# Substitutions in a minibinder for a bactofilin

The starting design is a 77-residue minibinder that lies against strands of a bactofilin family protein from Phascolarctobacterium faecium.

Target sequence: TMFGKNKKDVVAVSTLPLEEFEFLLGRNSILCGNLQTKGASRIDGHFKGIIVSENDVLIGPNGVIEANIFGENVTVAGNVTGNIVARGTLEILASGVLNGDIKAGSLVVEPGAVLRGNIGGIEGIENPELSQAGVSE

Starting binder sequence: MRTIVRINLDDILKLEESELLNEDNVRVYFKDKTLYVSFGDTKLDLNLEAKVNGEIEFFYGNDRLTITEDEIEFERD

Predicted complex (target, then binder):
Amino acid sequence: TMFGKNKKDVVAVSTLPLEEFEFLLGRNSILCGNLQTKGASRIDGHFKGIIVSENDVLIGPNGVIEANIFGENVTVAGNVTGNIVARGTLEILASGVLNGDIKAGSLVVEPGAVLRGNIGGIEGIENPELSQAGVSE
Amino acid sequence: MRTIVRINLDDILKLEESELLNEDNVRVYFKDKTLYVSFGDTKLDLNLEAKVNGEIEFFYGNDRLTITEDEIEFERD
Repeated sequence: TMFGKNKKDVVAVSTLPLEEFEFLLGRNSILCGNLQTKGASRIDGHFKGIIVSENDVLIGPNGVIEANIFGENVTVAGNVTGNIVARGTLEILASGVLNGDIKAGSLVVEPGAVLRGNIGGIEGIENPELSQAGVSE
Repeated sequence: MRTIVRINLDDILKLEESELLNEDNVRVYFKDKTLYVSFGDTKLDLNLEAKVNGEIEFFYGNDRLTITEDEIEFERD
């Protein structure tokens, strides 16, 4: 990451080191369940349920997610139905589609992304998974 | 070290419960149609009645756990 605006960062976002992910769901995979991680997660397949991470969550362009997601930075390049709480940044890439409510420190939406739901309403988000972490009435 | 547990999802779903893998920092346990996976700091409760296709990979230090519909593979370098 030393030459000019970190040339590797310009080439590919998907080149995050695998050693930094604690969980990876492959693109042809289908799961229903509850995921808890302390490290970063990458979801390239179909996931239904709940995702709670103390770190970053990346939804790849082939990801089809029916889940409530709680993470640090959340990146959506695929299709998400459910509520997202990002303690830091929620970024919806050009290929991303999100249907649900959002609570985030900041929101970045690329041209072409689709977002349907309520944005930024901390007190307006009624998510059972959030009632323990943020009693925001 | 490499441990492989061959599984058949239809056969597992007929059990009441079963311990499939129990090693230091990894446990895979089945009960009531749910697969409970603990690997390092990652926990996954997986509903096997729904559908499990493809490949799930877990990483923790130099340890790796891979789960597919027909096997559980634990590898520790």

All structures and binding effects here are computational predictions, with no experimental measurements behind them.

Binder strand 5 forms backbone hydrogen bonds with target Q36, N34 and C32, while strand 6 pairs with target L24 and E22. Binder L44, L46, I56 and F58 cover a hydrophobic patch of target F23, L31 and L35. The loop between these strands meets target G26, S29 and I30.

Each mutant is made from and compared with the baseline, the best design so far.

## F to L at position 58

Q: What does leucine do here in strand 6?

A: It is predicted to diminish binding. Like F58, L58 rests against target F23, and binder T42, A50 and N53 even add contacts. The smaller, nonaromatic side chain may cover the target's ring less well.

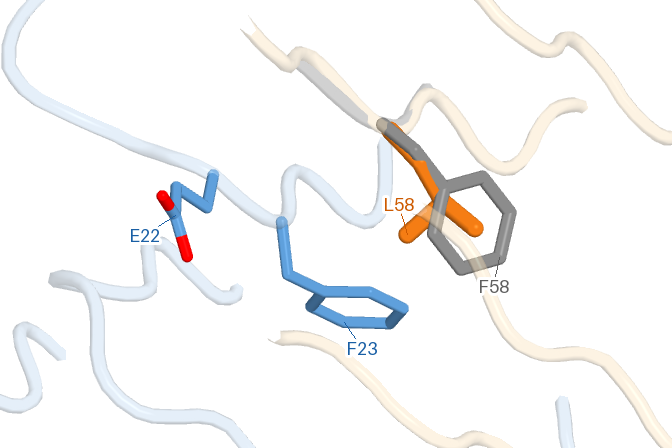
F to L at position 58 near target E22 and F23, with the old binder overlaid on the new pose (old side chain gray, new orange, target blue). Only one of the repeated predictions is pictured each time, with dashes for its possible hydrogen bonds; the description keeps to bonds found in a majority of the models.

## K to R at position 43, D to E at position 45, K to M at position 51, F to I at position 59

Q: How do these strand and loop substitutions fare?

A: Together they are expected to reduce affinity sharply. Baseline K43, D45 and F59 pair with the backbone of target Q36, N34 and E22, while K51 grazes target I30 and L31. The mutant has no reliable placement, and no single substitution can be blamed.

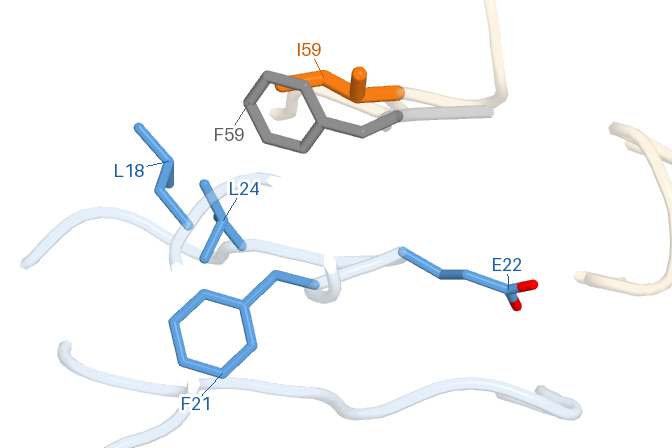
F to I at position 59, with target L18, F21, E22 and L24.

## D to S at position 45, N to P at position 53, E to P at position 55

Q: What follows from a strand serine and two loop prolines?

A: The mutant is predicted to diminish binding greatly. The baseline's backbone bonds from D45 to target N34, and from N53 and E55 to target G26, S29 and I30, give way to an uncertain pose. Proline restricts the backbone and lacks an amide hydrogen, but its role is not isolated.

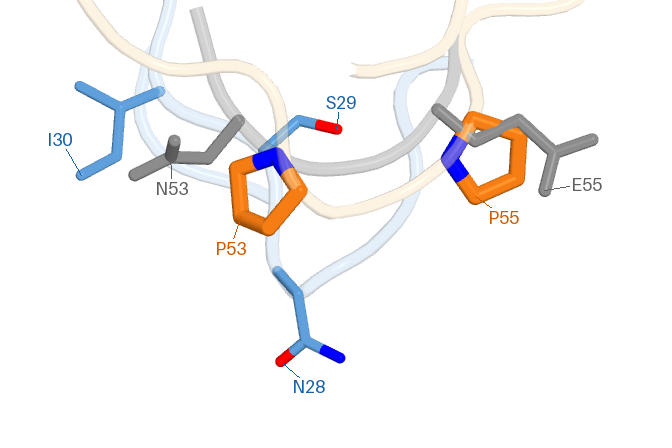
N to P at position 53 and E to P at position 55, with target N28, S29 and I30.

## L to I at position 46

Q: Does side-chain branching matter here in strand 5?

A: Isoleucine is expected to reduce affinity. It keeps leucine's contact with target L31, and binder L44 and I56 gain packing, so the contacts offer no explanation. Branching next to the backbone may fit this site less well.

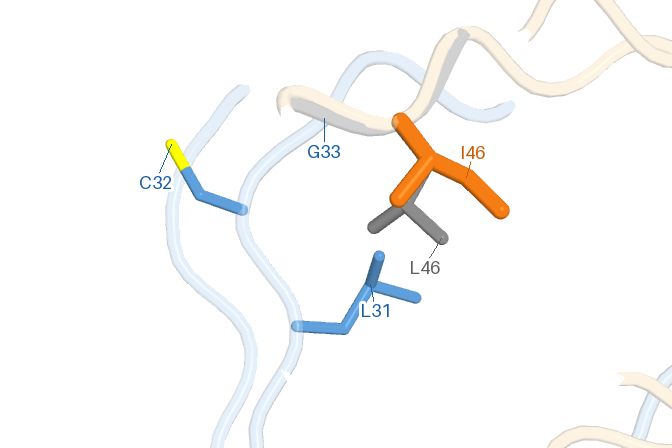
L to I at position 46, with target L31, C32 and G33.

## L to A at position 44, D to T at position 45, N to M at position 53, E to Y at position 57

Q: What happens when both strands and their connecting loop change?

A: These substitutions are predicted to diminish binding severely, leaving no dependable pose. Baseline L44 covers target F23 and L35, while D45, N53 and E57 bond to target N34, I30 and L24. Alanine may leave a hydrophobic gap, though the others could also contribute.

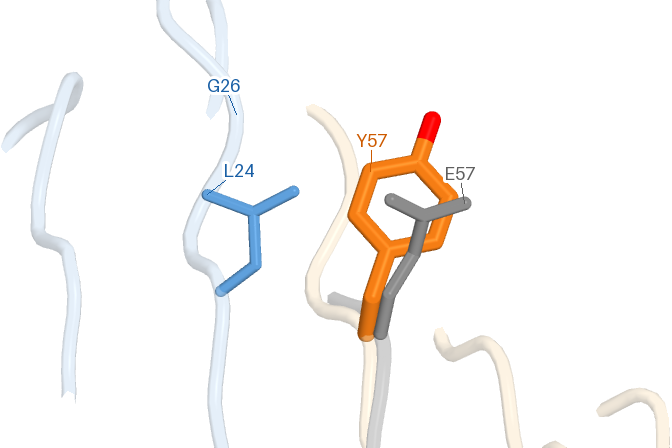
E to Y at position 57, overlaid on the earlier pose, with target L24 and G26.

## L to I at position 9

Q: What does isoleucine do in helix 1?

A: It is expected to reduce affinity greatly. Binder L9 makes no lasting target contact, yet the mutant cannot be placed reliably. Isoleucine suits helices less than leucine, so the effect may act through the binder's fold.

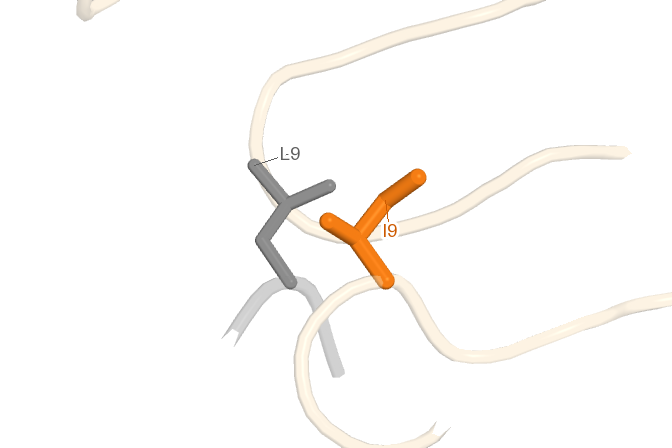
L to I at position 9, overlaid on the earlier pose, with no target residue near enough to draw.

## T to S at position 42, K to S at position 43, A to Q at position 50, K to R at position 51

Q: How does this polar set fare?

A: It is predicted to diminish binding markedly. Baseline T42 leans on target T37, K43 pairs with target Q36, and A50 and K51 skim target I30 to C32. The mutant's pose is uncertain; serines might weaken strand 5, but the cause is unresolved.

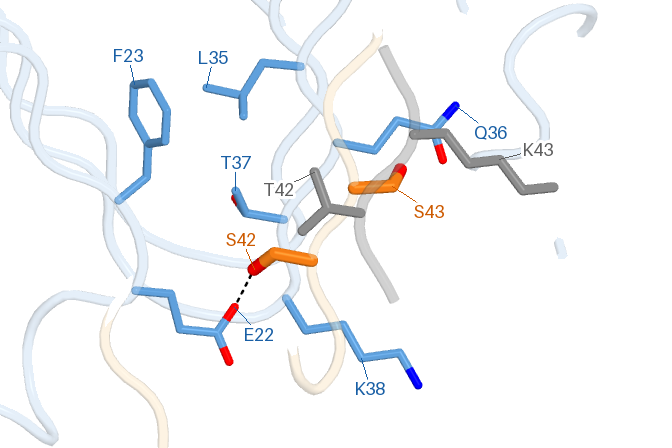
T to S at position 42 and K to S at position 43, with target L35, Q36, T37 and K38.

## K to E at position 43

Q: What does reversing this charge in strand 5 do?

A: It is expected to reduce affinity. The backbone bond to target Q36 survives, and binder D41 and T42 gain hydrogen bonds to target K38 and T37. These contacts do not account for the decline.

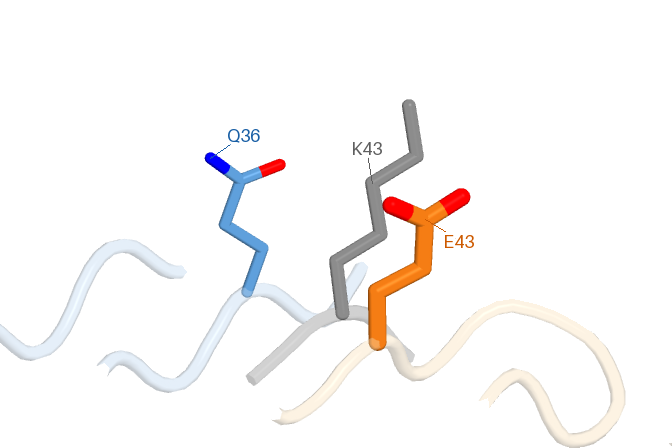
K to E at position 43, with target Q36.

## K to A at position 43, N to V at position 47, A to V at position 50, F to M at position 59

Q: How do these nonpolar substitutions fare?

A: They are predicted to diminish binding steeply. Baseline K43, N47 and F59 pair with target Q36, C32 and E22, and A50 brushes target C32. With no trustworthy pose for the mutant, the effects cannot be separated.

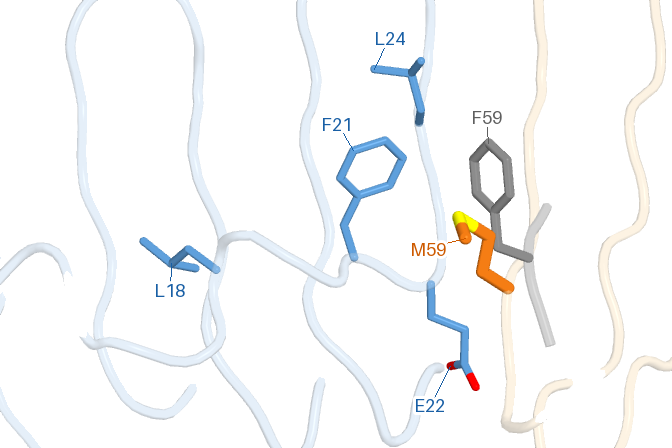
F to M at position 59, with target L18, F21, E22 and L24.

## N to K at position 47

Q: What does lysine do here in strand 5?

A: It is expected to reduce affinity sharply. N47 bonds to the backbone of target C32 and nestles against it, whereas the mutant finds no convincing pose. A long, charged side chain may be hard to accommodate there.

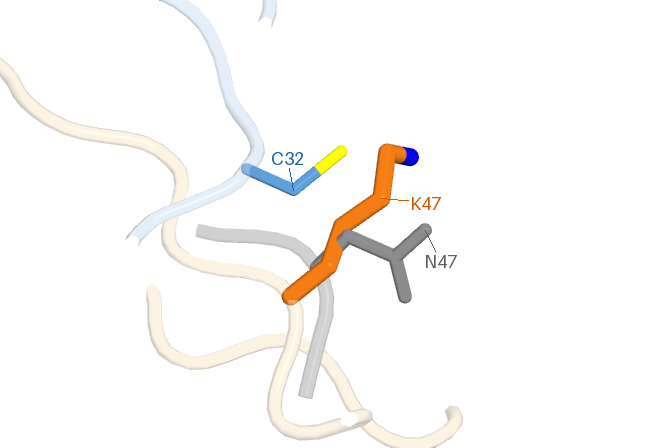
N to K at position 47, with target C32.

## L to F at position 46

Q: What does an aromatic ring do at this strand 5 position?

A: It is predicted to boost binding, and this mutant becomes the baseline. F46 keeps the contact with target L31, which binder L44 now also reaches. Binder D45 adds packing and a hydrogen bond with target N34, while N47 stops packing against target C32 and N53 loses its bond to target I30. The ring plausibly fills this hydrophobic site better than leucine or isoleucine.

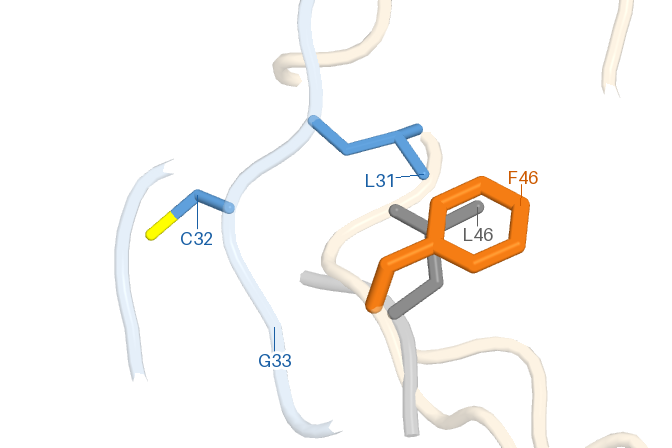
L to F at position 46, with target L31, C32 and G33.

## E to D at position 49, A to S at position 50, E to P at position 55

Q: How does the loop respond to these substitutions?

A: The trio is expected to enhance affinity and joins the baseline. D49 touches target C32, where E49 had no steady contact. Unlike A50, which grazes target I30, S50 meets target L31 and hydrogen-bonds to the C32 backbone. P55 keeps the backbone bond to target G26 but drops that to S29, which binder N53 picks up. Credit cannot be divided, but proline at 55 is evidently tolerated here.

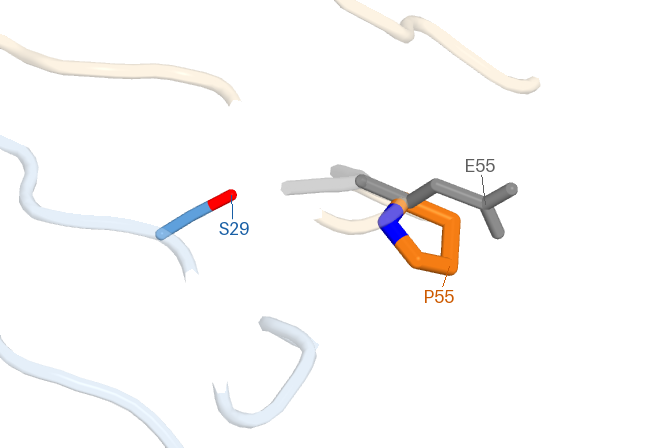
E to P at position 55, with target S29.

## I to L at position 12, D to T at position 41, N to A at position 47, K to L at position 51

Q: What follows from these helix, strand and loop substitutions?

A: The combination is predicted to boost binding and is carried forward. Neutral T41 hydrogen-bonds to target E22 and the K38 backbone, whereas D41 only leans on K38. A47 retains the backbone bond to target C32, and the bond to target I30 passes from binder position 51 to V52. Position 12 has no steady target contact either way. Removing a negative charge near target E22 may help, though this is not tested alone.

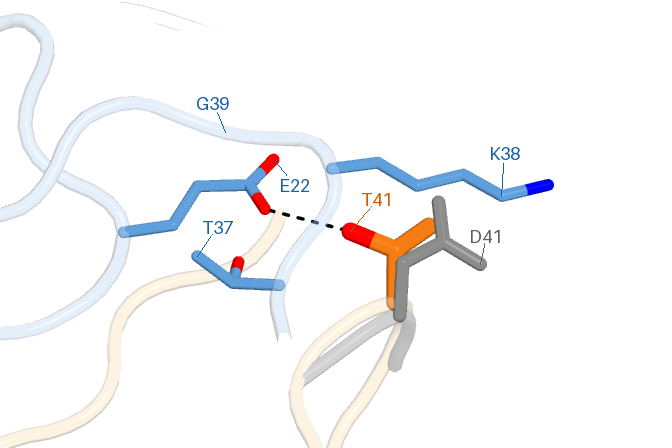
D to T at position 41, with target E22, T37, K38 and G39.

## T to I at position 3, T to D at position 41, N to D at position 53

Q: What do two loop aspartates and a strand 1 isoleucine do?

A: They are expected to reduce affinity. D41 loses threonine's hydrogen bonds and puts a negative charge beside target E22, suggesting repulsion. D53 only skims target N28, whose backbone N53 bonds to. Position 3 makes no steady target contact.

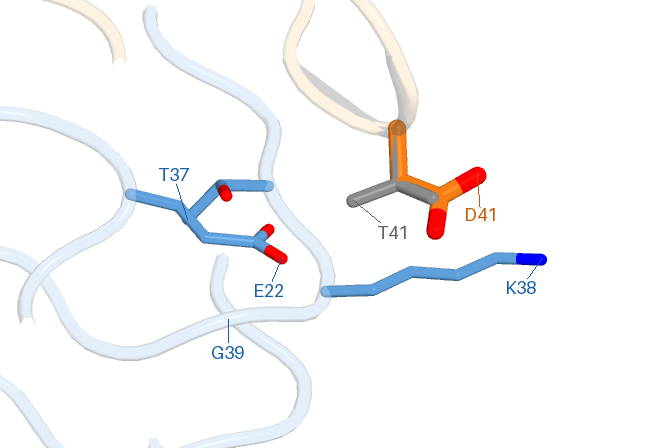
T to D at position 41, with target E22, T37, K38 and G39.

## T to D at position 41, A to N at position 47, N to D at position 53

Q: How do the same aspartates fare with asparagine in strand 5?

A: This mutant is predicted to diminish binding greatly. D41 again sits near target E22, and D53 trades the hydrogen bond to target N28 for packing. N47 keeps the backbone bond to target C32, but binder S50 stops packing there and V52 releases target I30. The steeper decline hints that alanine suits position 47, although position 3 also differs from the previous mutant.

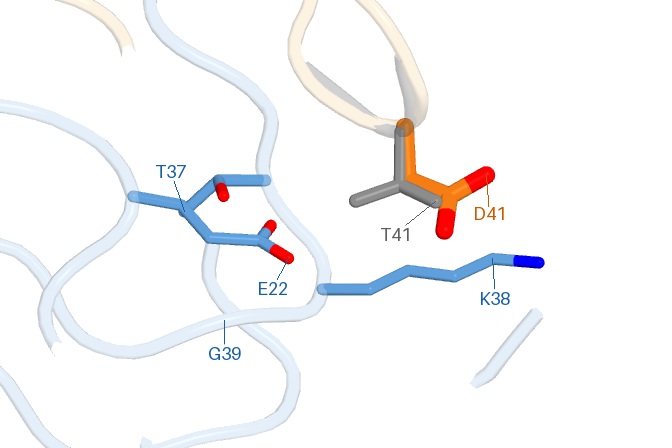
T to D at position 41, with target E22, T37, K38 and G39.

## A to N at position 47, L to K at position 51, V to I at position 52

Q: What happens when asparagine accompanies these loop substitutions?

A: The mutant is expected to reduce affinity. N47 still pairs with target C32, but binder S50 again loses its packing there. K51 takes over the backbone bond to target I30, while I52 lacks valine's packing against I30 and only brushes target S29 and L31. The rearranged loop may fit less snugly.

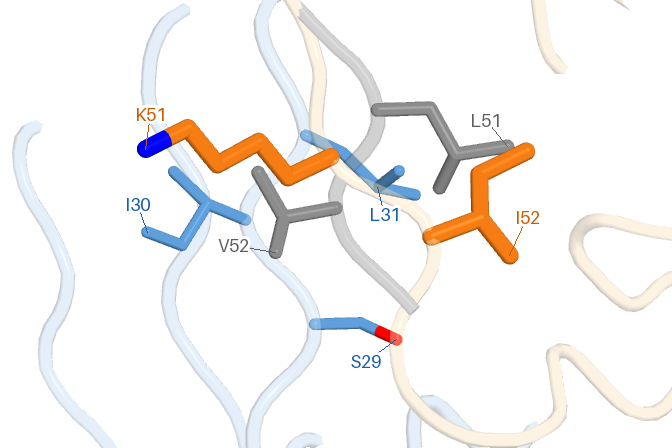
L to K at position 51 and V to I at position 52, with target S29, I30 and L31.

## What this target wants from a binder

The best design carries L12, T41, F46, A47, D49, S50, L51 and P55. It has a confidently modelled interface and is expected to enhance affinity greatly over the start.

Final binder sequence: MRTIVRINLDDLLKLEESELLNEDNVRVYFKDKTLYVSFGTTKLDFALDSLVNGPIEFFYGNDRLTITEDEIEFERD

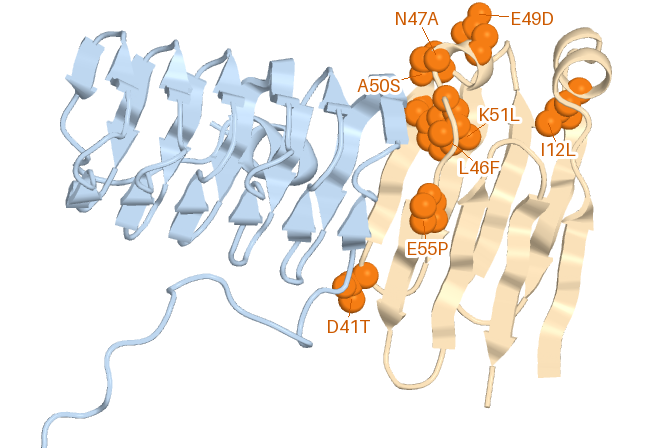
The final complex, with the target pale blue, the binder pale orange and substituted side chains as orange spheres.

The predictions favor backbone pairing from binder positions 43, 45 and 47 to target Q36, N34 and C32, and from 57 and 59 to target L24 and E22. Over target F23, L31 and L35, they favor large hydrophobic side chains: binder L44 and I56, and especially phenylalanine at 46 and 58, where single substitutions support the choice.

Evidence from combined substitutions points to a neutral hydrogen-bonding residue at binder position 41 near target E22, a small residue at 47, and a loop in which S50, V52, N53 and P55 follow the target from C32 back to G26.

In the binder, the predictions argue against isoleucine at 9 or 46, glutamate at 43, lysine at 47, leucine at 58 and, less certainly, aspartate at 41 or 53.